The binder covers a patch of β-strands and neighbouring loops on the bacterial bleomycin resistance protein, a surface where aromatic and other nonpolar side chains mix with polar ones.

Target sequence: MKTEFNSIMPVLPSADIERDVTWYKDKTGFEPVFWDNMYAVLNRDNLYLHLQWHADTETDPLLGGSVIRIDVKNIQPLFEEFVQRGTVKADAFKANTPWHTNEFGFFDLNRNAIFIMEG

Starting design, a 73-residue minibinder: MKVNIRELVSALSKANGISPTRTMNEMAVAIKSLGLEVEFRQDGKKGFLVMSPEVLERLEREVARRAAELKSQ

Predicted structure:
């Protein structure tokens, strides 16, 4: 019997779930499906993203610095939306990168990096 | 009815033999994909889902269906 891979569930560390649920909704359009002070499940269209609380202490470090890349079609309207939300500046768009993508990126309040890309 | 999220996740995790993290994901997908009428409420540090008994039954059934599909592979 071979191992079968089902899915991957990205979980980003968060120092403050309530703060970050609000931030993600306002800045990225990922809306909470449900959450409590320890965990959140967020959704936008067909994508699901989790946040897990960490105290940001020596024994429970936040760590931060996780990176996710979100692949989209028709990136330009989303870039314009994120500019309007104040998430990125109008000059943040990177066209035709060395990896043959069009993309833009930003950090959440926990220093997790999120890139939106097409290509 | 008003259901504590952590308690519901624990119960569904046990009933379906899948982890709490998987259960949370399957619950969220079930709610969004079926368009279930579920309201989220926060009371202090706790989160609650508010739904009719009929919607809860649909949620439980869909999570069970999705969990069974994962195990039948």
């Amino acid at each position: 019997m071979k191992t079968e891979f089902n899915s991957i569930m990205p979980v980003l560390p968060s120092a403050d779930i309530e703060r970050d649920v609000t931030w993600y909704k306002d800045k990225t359009g990922f809306e909470p499906v449900f959450w409590d002070n320890m965990y959140a499940v967020l959704n936008r269209d067909n994508l699901y993203l989790h946040l897990q609380w960490h105290a940001d202490t020596e024994t429970d470090p936040l760590l931060g610095g996780s990176v996710i890349r979100i692949d989209v079609k028709n990136i330009q309207p989303l870039f314009e939306e994120f500019v309007q939300r104040g998430t990125v500046k109008a000059d943040a768009f990177k066209a035709n990168t060395p990896w043959h993508t069009n993309e833009f990126g930003f950090f959440d309040l926990n220093r997790n990096a999120i890139f939106i890309m097409e290509g | 009815m008003k259901v504590n999220i952590r308690e519901l996740v624990s119960a569904l995790s046990k009933a379906n033999g899948i982890s709490p993290t998987r259960t949370m994901n399957e619950m969220a997908v079930a709610i969004k994909s079926l368009g279930l009428e579920v309201e989220f409420r926060q009371d202090g540090k706790k989160g609650f889902l508010v739904m009719s008994p009929e919607v809860l039954e649909r949620l439980e059934r869909e999570v069970a269906r999705r969990a069974a599909e994962l195990k039948s592979q």

The binder's second helix lies across target Met9, Val33, Phe34, Tyr39, Val41, Tyr48 and His50. Its first helix reaches target Phe34, Asp36 and Met38, and its second strand meets target Trp35. Nothing here is measured: every structure and outcome is a computed prediction.

Q: What does Asn25His, in the binder's second helix, do to the starting design?

A: It is expected to enhance affinity and becomes the current lead. Like asparagine, histidine touches target Met9 and hydrogen bonds to target His50, but it also reaches target Tyr48. The ring probably adds packing while preserving the polar link, although binder Thr21 loses touch with Met9.

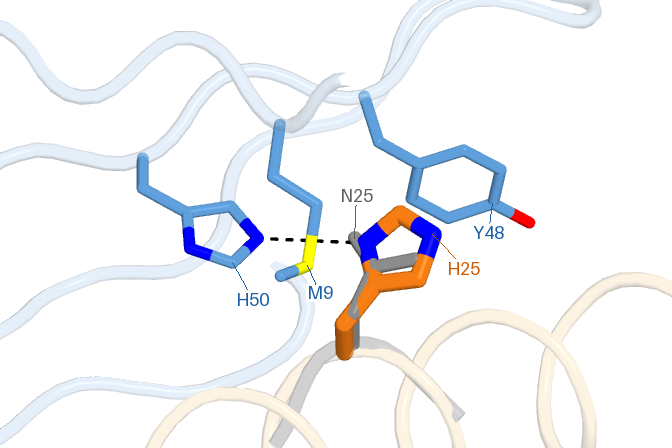
Asn25His, with the old side chain in gray, the new one in orange, and target Met9, Tyr48 and His50 in blue. Here and below, any dashes link polar atoms that lie close in one sampled model; the description keeps to bonds found in a majority of the models.

Q: How does Arg6Phe, in the first helix, fare?

A: It comes out far behind the current lead in the prediction. Arginine forms a salt bridge with target Asp36, whereas phenylalanine only rests against it, and binder His25 and Ile31 also lose some packing. A nonpolar ring is likely a poor partner for a carboxylate.

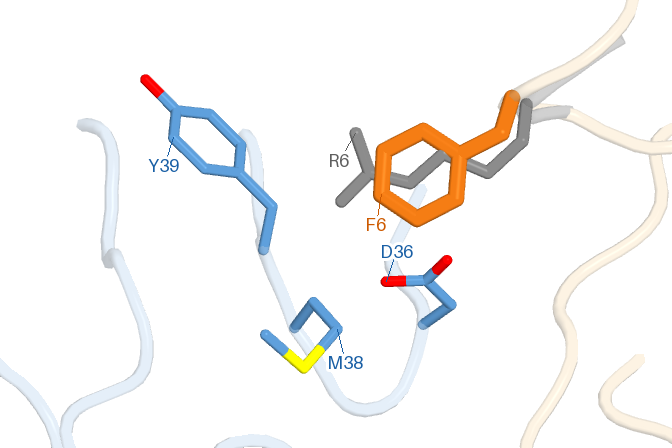
Arg6Phe beside target Asp36, Met38 and Tyr39.

Q: What follows from Lys45Leu/Gly47Leu, in a binder loop and the third strand?

A: The pair is expected to reduce affinity sharply. In the current lead, Lys45 makes a backbone hydrogen bond with target Asn37, and Gly47 just grazes target Trp35 and Asp36. The variant cannot be placed reliably on the target, so its contacts are unknown and neither edit can be singled out.

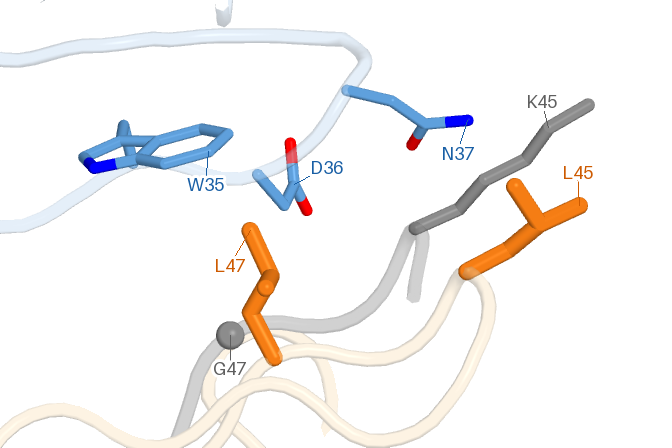
Lys45Leu/Gly47Leu with target Trp35, Asp36 and Asn37.

Q: What is the effect of Phe40His, in the second strand?

A: This variant comes out ahead in the prediction, and His40 joins His25 in the current lead. Phenylalanine lies against target Phe34 and Trp35, while histidine keeps only Trp35. A smaller, more polar side chain may suit this spot, but the contacts alone do not explain the gain.

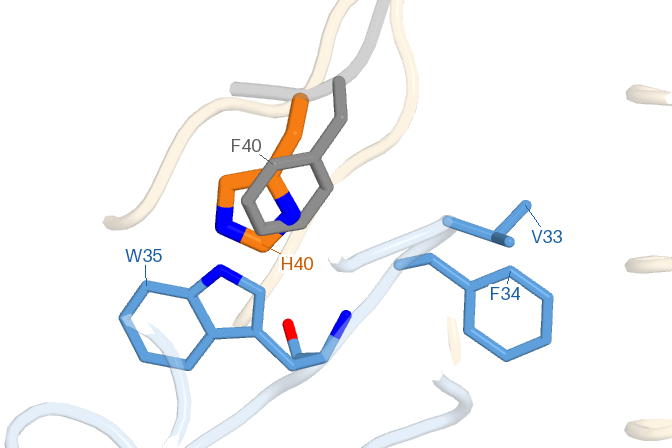
Phe40His near target Val33, Phe34 and Trp35.

Q: How does the design respond to Met27Trp, in the second helix?

A: It is expected to be a much weaker binder than the current lead. Both side chains touch target Phe34, so no lost contact accounts for the drop. The rigid indole may fit less well than flexible methionine.

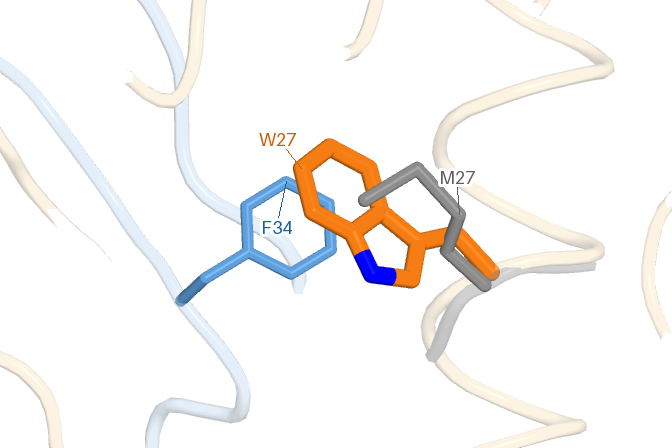
Met27Trp next to target Phe34.

Q: What about Ile5Arg, in the first helix?

A: The prediction puts it behind the current lead. Arginine retains isoleucine's contact with target Phe34 and adds a salt bridge to target Asp36, while binder Ala28 also gains Phe34. However, binder Arg6 loses its own bridge to Asp36, His25 its hydrogen bond to target His50, and Gln42 its contact with target Trp35. The neighbouring arginines may compete for the same carboxylate.

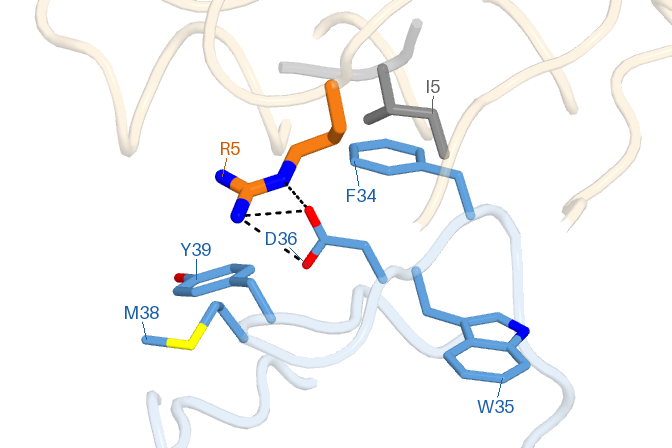
Ile5Arg among target Phe34, Trp35, Asp36, Met38 and Tyr39.

Q: Where does Lys32His, in the second helix, leave the design?

A: It lands far behind the current lead in the prediction. Lysine stretches along target Val33, Asn43 and Tyr48. Histidine gives up Val33 while adding hydrogen bonds to Asn43 and the backbone of target Asp45. Those bonds apparently cannot replace lysine's long hydrocarbon stem or its charge.

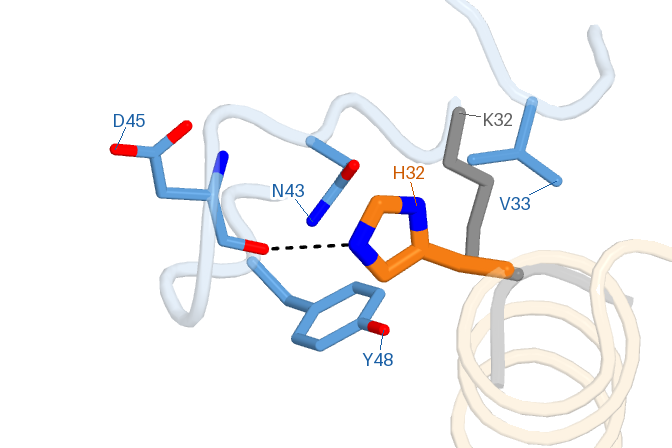
Lys32His with target Val33, Asn43, Asp45 and Tyr48.

Q: What happens with Val29Glu, in the same helix?

A: A large loss of affinity is expected relative to the current lead. Either residue contacts target Tyr48, but glutamate brings a charge where valine offers a nonpolar surface. The cost of shielding that charge from water is a plausible cause.

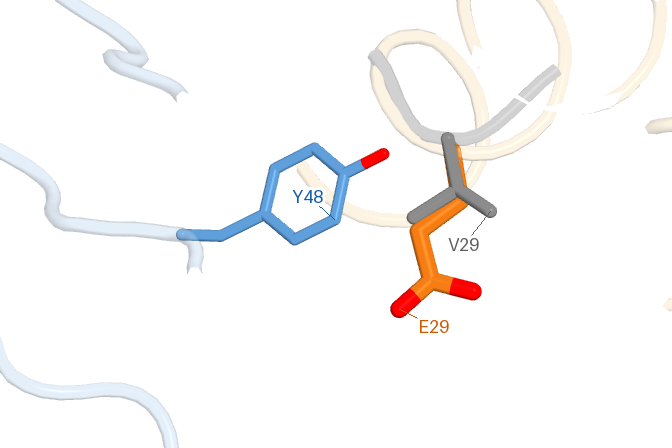
Val29Glu beside target Tyr48.

Q: How does Met27Ile, also in the second helix, compare with the current lead?

A: It is expected to be a weaker binder. Contact with target Phe34 persists, as it does with tryptophan. Since both a branched and a bulky replacement fall behind, methionine's slender, adaptable shape may matter more than nonpolar character alone.

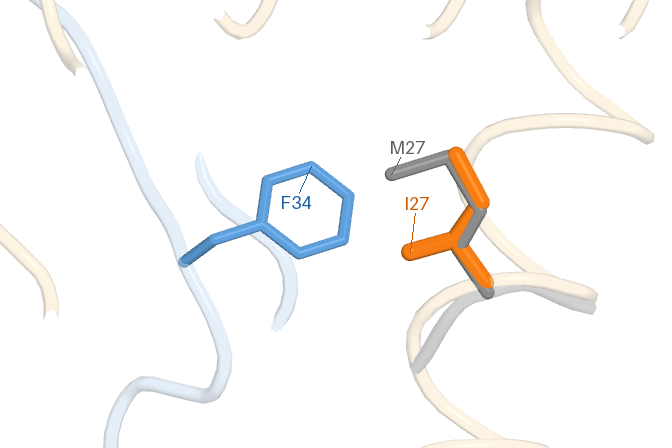
Met27Ile next to target Phe34.

Q: What does Asp43Glu do in the binder's second strand?

A: Predicted affinity stays about the same, and the current lead keeps Asp43. Neither residue makes lasting contact with the target, so lengthening the side chain while keeping its charge probably leaves the interface undisturbed.

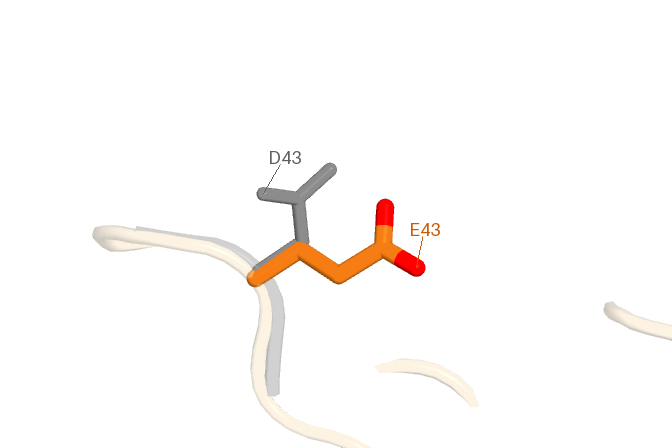
Asp43Glu, with no target residue close enough to be drawn.

Q: How does Arg6Glu, in the first helix, turn out?

A: It is expected to reduce affinity relative to the current lead. Arginine touches target Met38 and pairs with target Asp36, whereas glutamate finds no stable partner. The backbone bond between binder Lys45 and target Asn37 disappears too. Together with Arg6Phe, this suggests that the positive charge here is valuable.

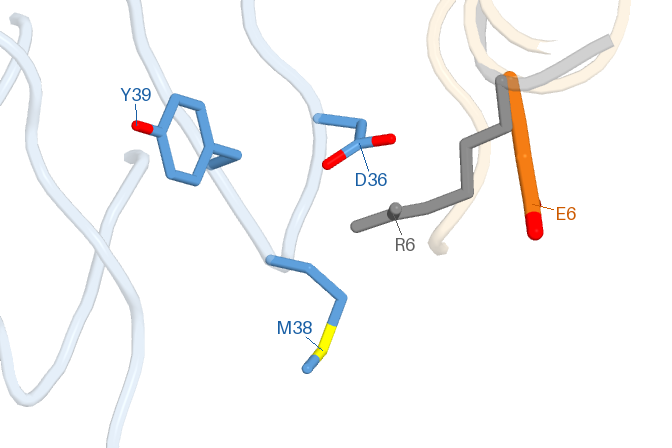
Arg6Glu near target Asp36, Met38 and Tyr39.

Q: What comes of Arg22Gln/His40Asn, in the second helix and second strand?

A: The variant is expected to be a stronger binder and becomes the current lead, with His25 retained. Gln22 preserves arginine's hydrogen bond to target Ser7 and its contact with target Met9. Asn40 trades histidine's packing against target Trp35 for a hydrogen bond to that residue's backbone, and touches target Phe34.

Binder Gln42 now bonds to the Trp35 backbone too, and binder Leu49 reaches Phe34, while Lys45 loses its bond to target Asn37 and Leu70 leaves target Asn6. Amides pair well with exposed backbone, which may explain the gain, but neither edit is tested alone.

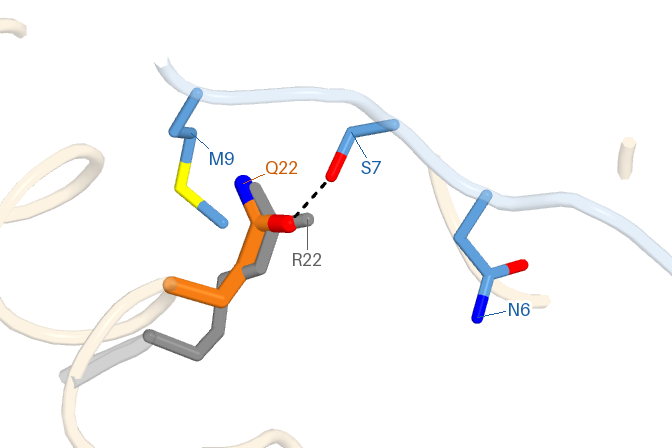
Arg22Gln with target Asn6, Ser7 and Met9.

Q: And Ile31Pro/Lys45Glu, in the second helix and a loop?

A: The prediction places this pair far behind the current lead. Ile31 sits against target Val33 and Phe34, while Lys45 only brushes target Asp36 and Asn37. No dependable arrangement emerges for the variant. Proline may disrupt the helix and glutamate may repel Asp36, but their effects cannot be separated.

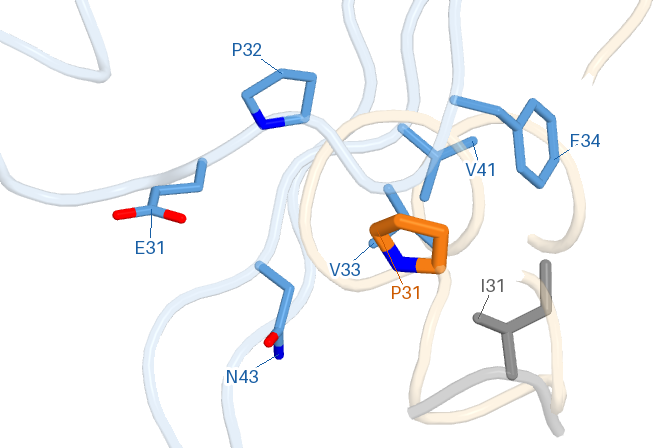
Ile31Pro, laid onto the earlier design's pose, with target Val33, Phe34 and nearby residues.

Q: What results from Ile5Phe/Met27Leu, in the first and second helices?

A: Affinity is expected to fall far below that of the current lead. Both positions still touch target Phe34, binder Ala28 joins them, and Phe5 extends to target Trp35 and Asp36. Yet binder His25 and Asn40 lose their hydrogen bonds to the target. The altered packing may shift the binder, through either edit or both.

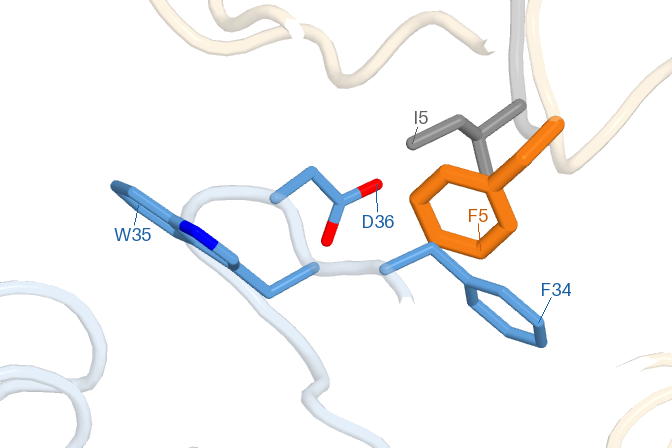
Ile5Phe beside target Phe34, Trp35 and Asp36.

Q: How does Met24Ile, in the second helix, perform?

A: It comes out about level in the prediction, so the current lead stands. Isoleucine keeps methionine's contacts with target Phe34 and Tyr39 and adds target Val41, but binder His25 loses its hydrogen bond to target His50. The gain and loss may cancel.

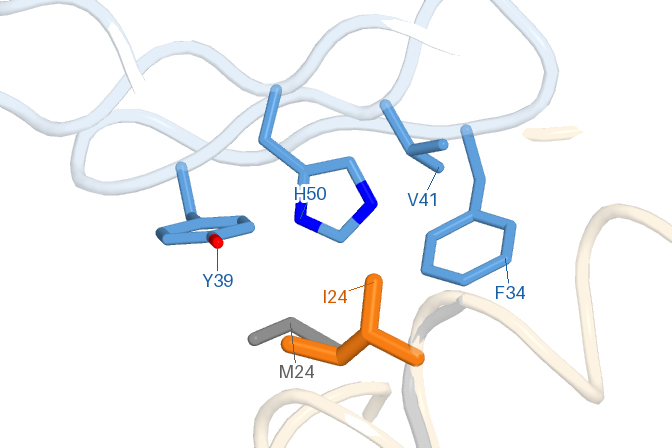
Met24Ile among target Phe34, Tyr39, Val41 and His50.

Q: What does Gln42Met/Met51Leu bring to the second and third strands?

A: Little change in affinity is expected, and the pair is not carried forward. Met42 lacks glutamine's hydrogen bond to the backbone of target Trp35, but still touches that residue and adds target Asp36, perhaps in compensation. Binder position 51 has no persistent target contact with either side chain.

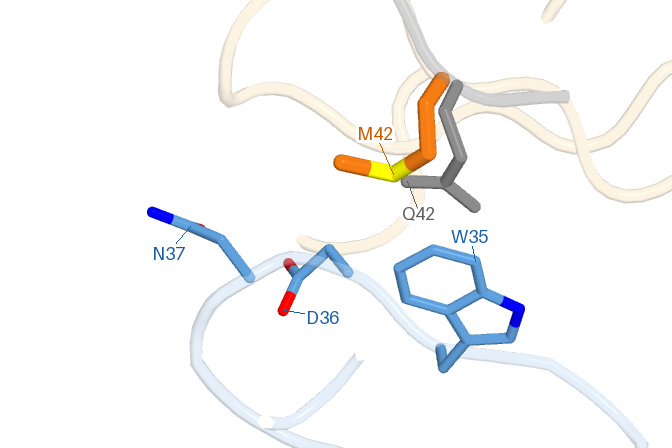
Gln42Met with target Trp35, Asp36 and Asn37.

The best design overall is Asn25His/Arg22Gln/Phe40Asn. It comes out far ahead of the start in the prediction, and its interface is modelled with confidence.

Final sequence: MKVNIRELVSALSKANGISPTQTMHEMAVAIKSLGLEVENRQDGKKGFLVMSPEVLERLEREVARRAAELKSQ

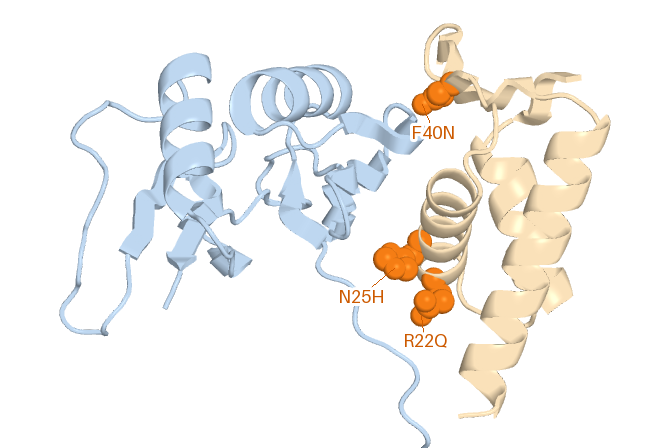
The final complex, with the target in pale blue, the binder in pale orange and the side chains that differ from the start as orange spheres.

Against this target, the predictions favor a nonpolar cluster around target Phe34, built from binder Ile5, Met24, Met27, Ile31 and Leu49. Position 24 tolerates isoleucine, while position 27 does best with methionine among the residues tried. Binder Ala28, Val29 and the long side chain of Lys32 cover the adjoining surface at target Val33 and Tyr48.

Around that cluster, they favor well-placed polar groups: binder Arg6 for target Asp36, His25 for target His50 and Tyr48, Gln22 for target Ser7, and Asn40 for the backbone of target Trp35, with glutamine or methionine alongside at position 42. They disfavor removing the positive charge at binder position 6, adding arginine at 5, or placing glutamate at 29 or histidine at 32. Ile5Phe/Met27Leu, Lys45Leu/Gly47Leu and Ile31Pro/Lys45Glu are disfavored as pairs. Added contacts alone do not ensure higher predicted affinity, especially when existing ones are displaced.